# Designing a minibinder for a Massilia PEP-CTERM protein

The target is a PEP-CTERM protein-sorting domain-containing protein from Massilia sp. CF038. Its site consists of beta strands and neighboring loops, with a mix of polar and nonpolar side chains.

Target sequence: MIMTLKKILFSLLAVASIGTASATPISVDEAYKTSAVAIVSTGTVFSFLINAGDDFVAGNDTFTSGSLFLRLSDPLKGNETYTFILGAEAGAQKFTKNGNNNVNNGNNAVDHEVVLNAHSLASLSENGFLQVFLKVNNGGNYSFEGATLQAEGNRVPEPFTLALMGVALAGVGVARRRK

Starting minibinder, 77 residues: LKKFLKFLNEEGIEFIAEGDGEFYVKPKVDAKYPKEYKKPIEKIEEFFRKNREKLKNMSDDEFVEFRQEFSKELEKL

Predicted structure:
Amino acid sequence: MIMTLKKILFSLLAVASIGTASATPISVDEAYKTSAVAIVSTGTVFSFLINAGDDFVAGNDTFTSGSLFLRLSDPLKGNETYTFILGAEAGAQKFTKNGNNNVNNGNNAVDHEVVLNAHSLASLSENGFLQVFLKVNNGGNYSFEGATLQAEGNRVPEPFTLALMGVALAGVGVARRRK
Amino acid sequence: LKKFLKFLNEEGIEFIAEGDGEFYVKPKVDAKYPKEYKKPIEKIEEFFRKNREKLKNMSDDEFVEFRQEFSKELEKL
């Protein structure tokens, strides 16, 4: 009697495992290098898109965490601040970064990490890219040199893959009937 | 709207409004690009030009509003 219950439980677990094995972990690490040179004037507004990569599958991929690394250099002194908005949707993620560096005459670029919130992740998952808006708030000299998108998530199988698994399972059933 | 944003991404198109009031698009939109994308880009250029003086002295709150207005203009395309 106990052995029969264990067999039933294992059978249910096996069926549940088949259903739960449909999603595959994904990750992206995509760099964007701007064609713009220096963005130095107060009030400068700049907009670009950063891509989730060539492997992104619309409708199947969902990003659940990630960061945007904004590479800024300030080759001169100054106390510049920059306002960013991620995405064109209502409620898009907004933040401000201080570009103040202590590097004199250096050509040192610094990455500013931004953890993507739910709005940014949804925009990235829906579109396969993230639109970035940037504004220079006060005067100074800096260069936006690029960005890196790092995100992780899940991919569901394509319908063709599920169909192929169905054909394979049907094939097993036919083989069992050969007796 | 999604097709337009995808086109901007694939072509690497950047919109730049300088603090002195100059606006330009990089790379320059080619004559071979479909009319359905050239007209929206021209409307974006006009939207930036109309707001040129506002862009010179824009606060963070005005920037949020500008982006929202920009998004509304995109949805009309």

All structures and binding outcomes here come from computation, not measurement. Each candidate is compared with the parent sequence, the best design up to that point.

## The binder's strands and loops

Problem: What does K26E, a charge reversal in strand 2, do?

Solution: It is predicted to be neutral and is not kept. The starting design has no reliable placement on the target, and the binder's new Glu26 finds no lasting partner there.

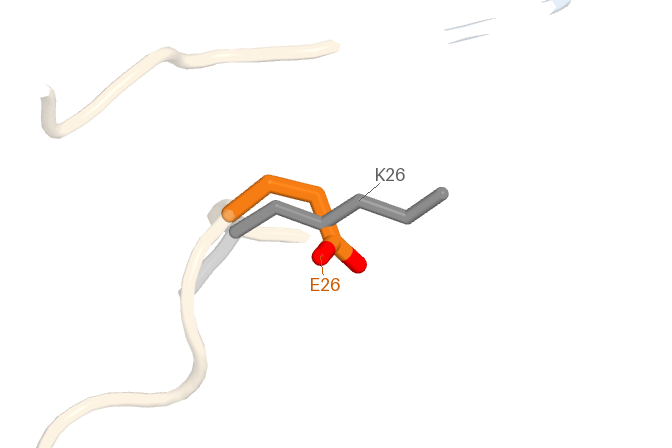
K26E is overlaid with the old side chain in gray and the new in orange; target residues, blue in other close-ups, are too distant to be drawn. The close-ups each come from a single predicted structure, whose polar contacts are dashed; the discussion ignores those that don't recur across predictions.

Problem: How does K2H, in the opening loop, fare?

Solution: The prediction is essentially unchanged, so the parent sequence stays. With either lysine or histidine here, the binder's position on the target is uncertain.

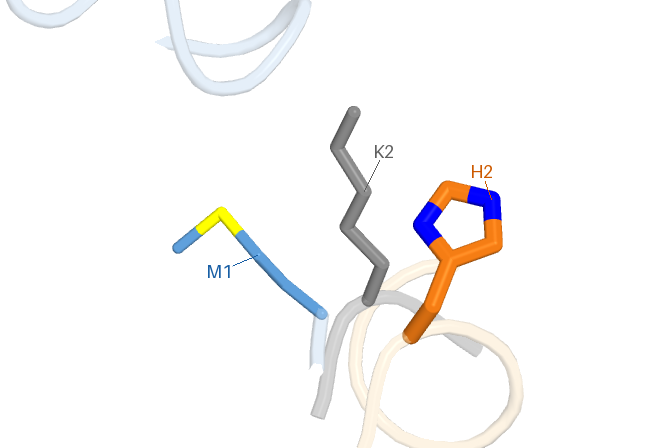
K2H is shown in an overlay with target Met1.

Problem: What follows from the loop edit G19P?

Solution: G19P is predicted to improve binding and is carried forward. The binder now takes a defined position, with its Pro19 resting against target Gly43. Proline restricts a backbone that glycine leaves flexible, so it may steady the end of strand 1.

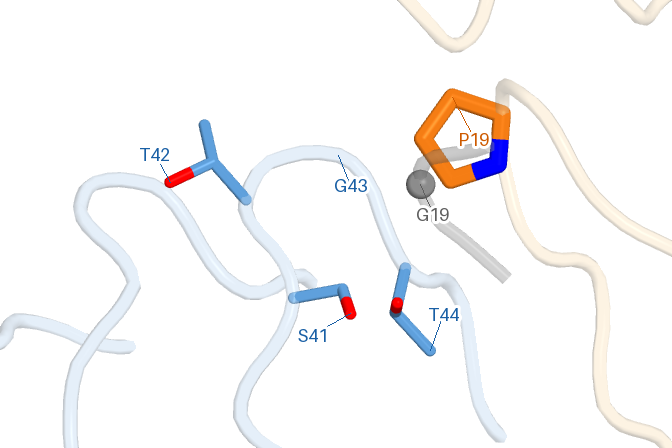
G19P is shown with target Ser41, Thr42, Gly43 and Thr44.

Problem: Does shortening an acidic side chain in strand 1, with E14D, matter?

Solution: The candidate comes out level in the prediction and is set aside. Binder Glu14 hydrogen-bonds to target Tyr32, Thr34 and the Ser35 backbone, and lies against Tyr32 and Phe46. Aspartate keeps only the Tyr32 bond and the Phe46 contact. New packing elsewhere may compensate: binder Leu5 meets target Leu49, and binder Pro19 meets target Ser41.

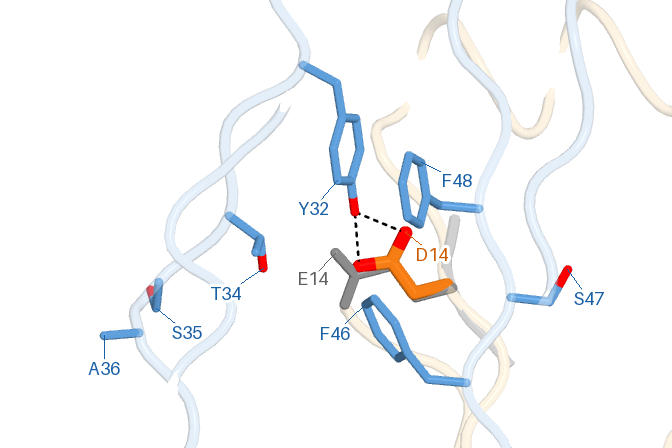
E14D appears among target residues including Tyr32, Thr34, Ser35 and Phe46.

## Around the binder's helix 3 and strand 1

Problem: What happens with F70H in helix 3?

Solution: It is computed to be strongly unfavorable and is dropped. Binder Phe70 sits against target Phe133, whereas the histidine candidate cannot be placed reliably. A smaller, more polar ring probably makes a poor partner for that hydrophobic surface.

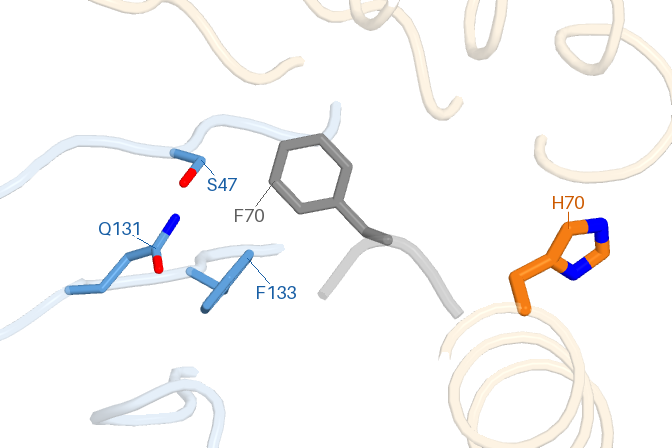
F70H is overlaid on the parent's pose, with target Ser47, Gln131 and Phe133.

Problem: What about S59Y, in the loop before helix 3?

Solution: This candidate comes out behind in the prediction and is discarded. Binder Ser59 only grazes target Lys135, yet with tyrosine the binding arrangement becomes uncertain. So light a contact does not explain the loss.

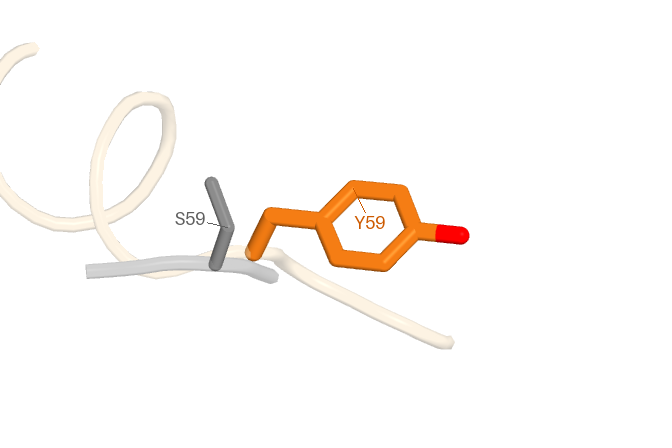
S59Y is shown with no target residue near enough to draw.

Problem: How does strand 1 respond to F15V?

Solution: The edit is predicted to impair binding and is not kept. Binder Phe15 shares a backbone hydrogen bond with target Ser47, and the valine candidate has no settled placement. Valine could make the same bond, so the ring may help support the binder's own strand.

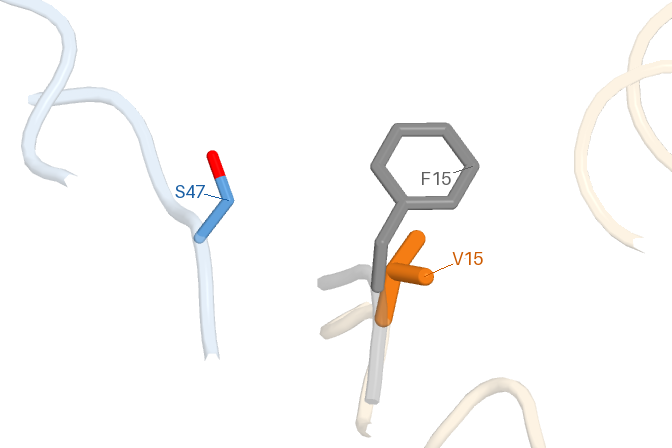
F15V is shown beside target Ser47.

Problem: What is the effect of Q68V in helix 3?

Solution: It is predicted to be neutral, and the parent sequence stands. Binder Gln68 just brushes target Ala90, while valine makes no persistent contact. Binder Glu18 gains a hydrogen bond and packing with target Thr44, without a net advantage.

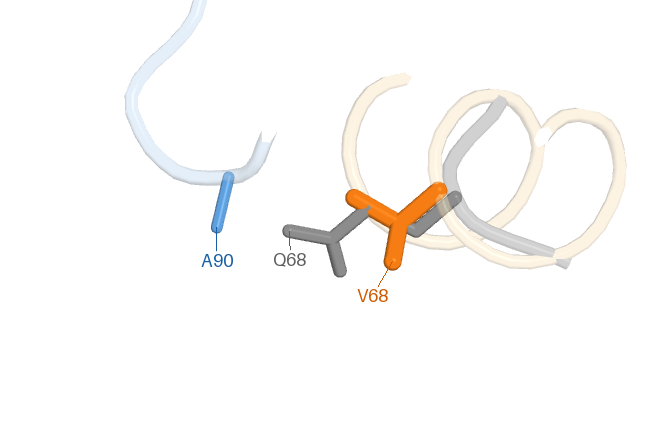
Q68V is shown with target Ala90.

Problem: Where does F66H, also in helix 3, leave the design?

Solution: It comes out behind in the prediction, so phenylalanine stays. Binder Phe66 has only a glancing contact with target Val45, but histidine leaves the complex poorly defined. Added polarity may disturb nonpolar packing at the interface or within the binder.

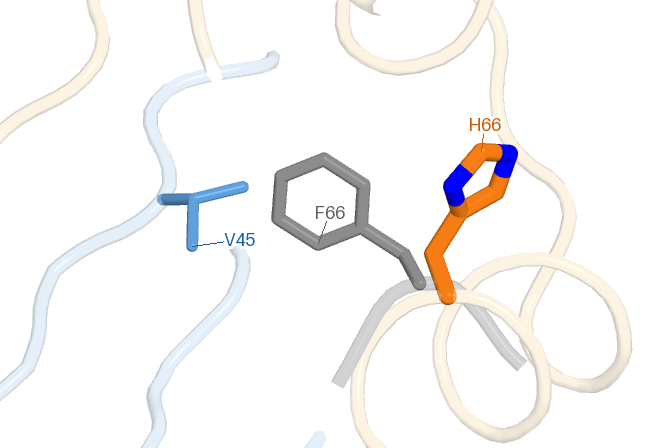
F66H appears next to target Val45.

Problem: What does D61P do near the start of helix 3?

Solution: It makes little computed difference and is not adopted. Binder Asp61 skims target Lys94, whereas proline has no steady partner, and binder Glu14 loses its packing against target Tyr32 and Phe46. A helix's first turn often accepts proline, which may explain the tolerance.

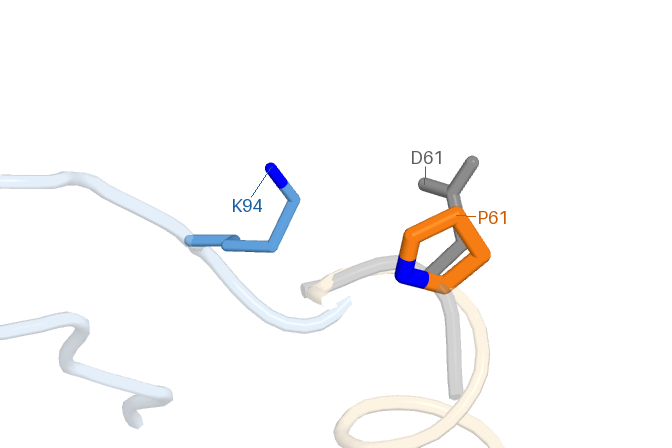
D61P is shown with target Lys94.

Problem: How does A17Q in strand 1 fare?

Solution: A17Q is predicted to be deleterious and is dropped. Binder Ala17 hydrogen-bonds to target Val45, backbone to backbone, but with glutamine no dependable arrangement emerges. A polar amide may be ill suited to this nonpolar neighborhood.

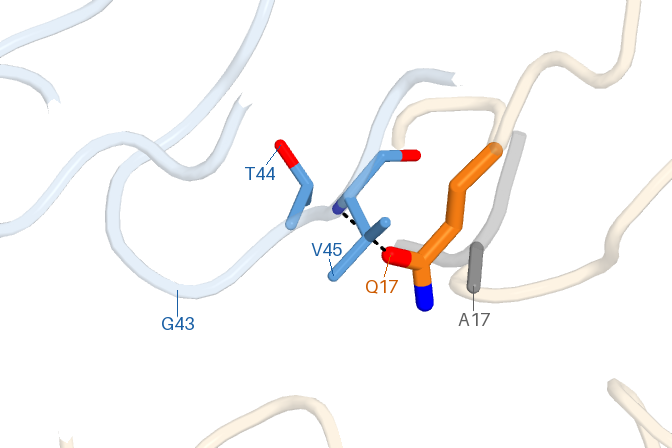
A17Q is shown with target Gly43, Thr44 and Val45.

Problem: And A17F, at the same position?

Solution: A17F is computed to be strongly favorable and joins the parent sequence. The backbone bond to target Val45 persists, while binder Arg67 trades hydrogen bonds with the backbone of target Ala88 and Glu89 for one with Gln131. These contacts do not account for so large a gain. Set against alanine and glutamine, the result suggests that bulk helps here if it is hydrophobic.

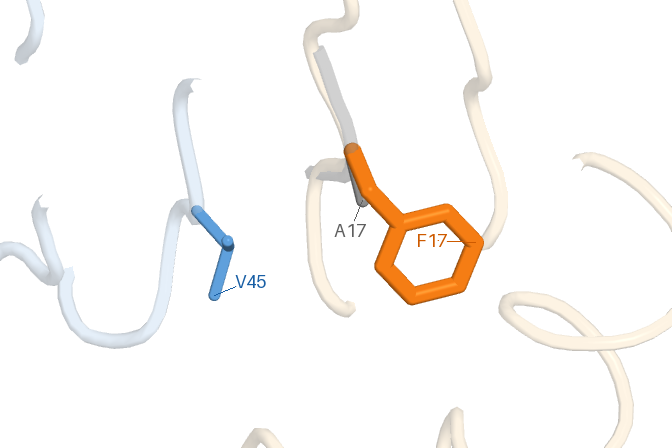
A17F is shown beside target Val45.

## Along the binder's helices

Problem: What comes of N9D in helix 1?

Solution: It is predicted to impair binding and is rejected. Binder Asn9 lies against target Leu49 and Phe129. Aspartate keeps Phe129 and adds packing and a hydrogen bond with target Asn51, but loses Leu49. Binder Glu14 also parts from target Phe46. A charge beside this hydrophobic patch may cost more than the new bond returns.

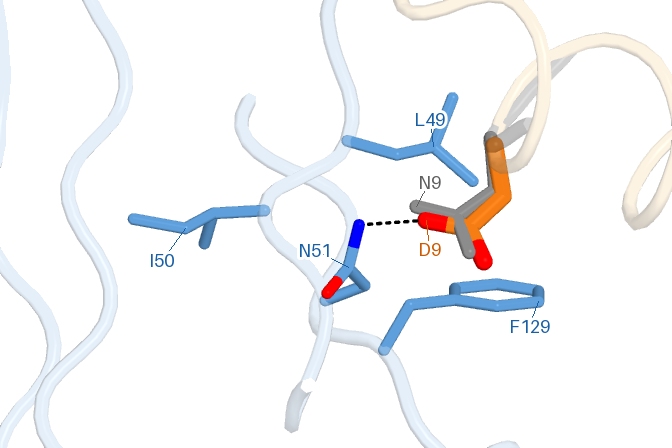
N9D is shown with target Leu49, Ile50, Asn51 and Phe129.

Problem: What does N9L do in that spot?

Solution: Leucine comes out ahead in the prediction and is carried forward. It keeps asparagine's contacts with target Leu49 and Phe129 and also reaches Asn51, probably suiting the patch better than either polar side chain. Binder Phe17 now nestles against target Val45, and binder Arg67 returns from target Gln131 to the Ala88 and Glu89 backbone. The gain comes despite binder Glu14 losing its bond to target Tyr32 and binder Val64 leaving target Lys94.

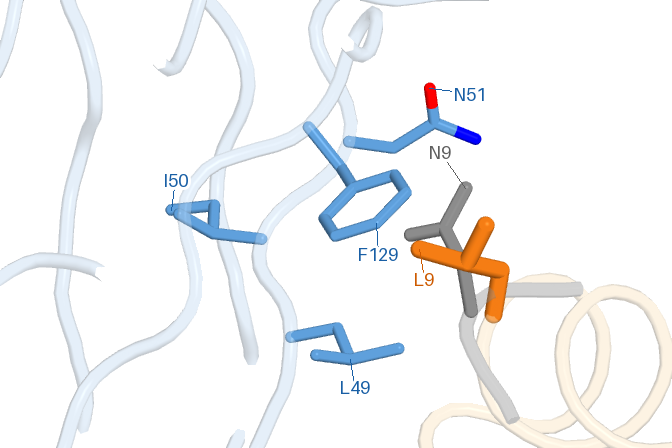
N9L is shown with target Leu49, Ile50, Asn51 and Phe129.

Problem: Does I41F in helix 2 change anything?

Solution: It is predicted to be neutral and is left out. Neither side chain touches the target consistently, which probably explains the indifference.

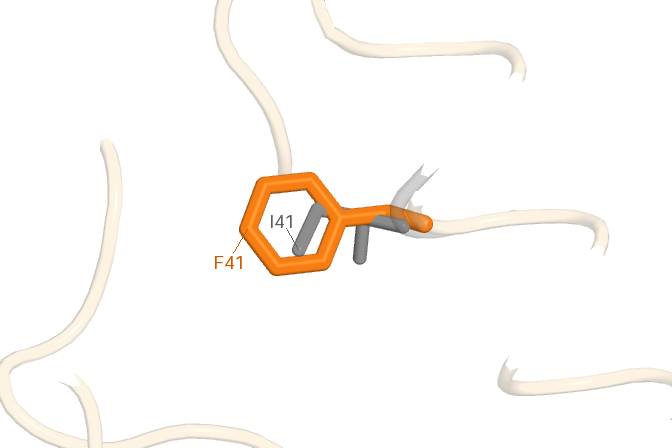
I41F appears with no target residue in drawing range.

Problem: How does helix 3 take F70M?

Solution: The edit is predicted to be highly deleterious and is not kept. Methionine loses the contact that binder Phe70 makes with target Phe133. Binder Phe17 also stops packing against target Val45, and binder Phe63 against target Thr83 and Leu134. New contacts from binder Glu14, Phe15 and Phe48 to target Tyr32, Ser47 and Val45, respectively, do not compensate. Since histidine also falls far behind, the position seems to need a ring that is both aromatic and nonpolar.

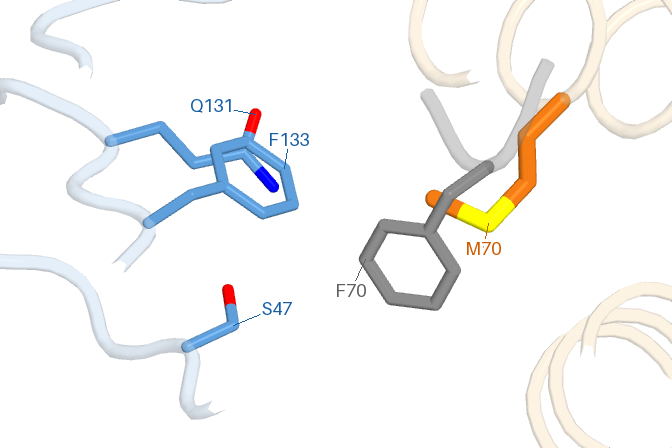
F70M is shown with target Ser47, Gln131 and Phe133.

## The whole interface

The best design carries A17F+G19P+N9L and comes out far ahead of the start in the prediction, with a confidently modelled interface.

Final sequence: LKKFLKFLLEEGIEFIFEPDGEFYVKPKVDAKYPKEYKKPIEKIEEFFRKNREKLKNMSDDEFVEFRQEFSKELEKL

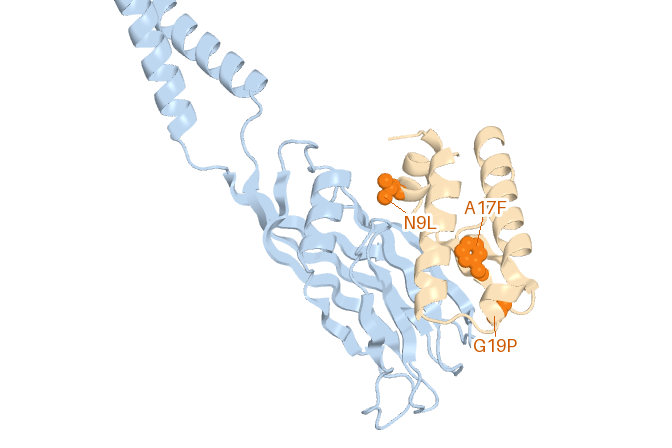
The final complex shows the target in pale blue, the binder in pale orange and the A17F+G19P+N9L side chains as orange spheres.

The predictions favor a binder that pairs a strand with the target and surrounds it with hydrophobic side chains. Binder Phe15 and Phe17 make the backbone bonds to target Ser47 and Val45, with Pro19 probably stiffening the adjoining loop. Binder Glu14 adds hydrogen bonds to target Thr34 and Ser35, though aspartate does about as well where tried.

On the helices, the favored choices are nonpolar binder Leu9 against target Leu49 and Phe129, binder Phe66 by target Val45, and especially binder Phe70 against target Phe133. Binder Phe63 and Arg67 also cover target Ile85 and Phe133, and binder Asp60 forms a salt bridge with target Lys135, although no edit tests these positions.

The predictions disfavor histidine at binder position 66 or 70, methionine at 70, valine at 15, glutamine at 17, aspartate at 9 and tyrosine at 59.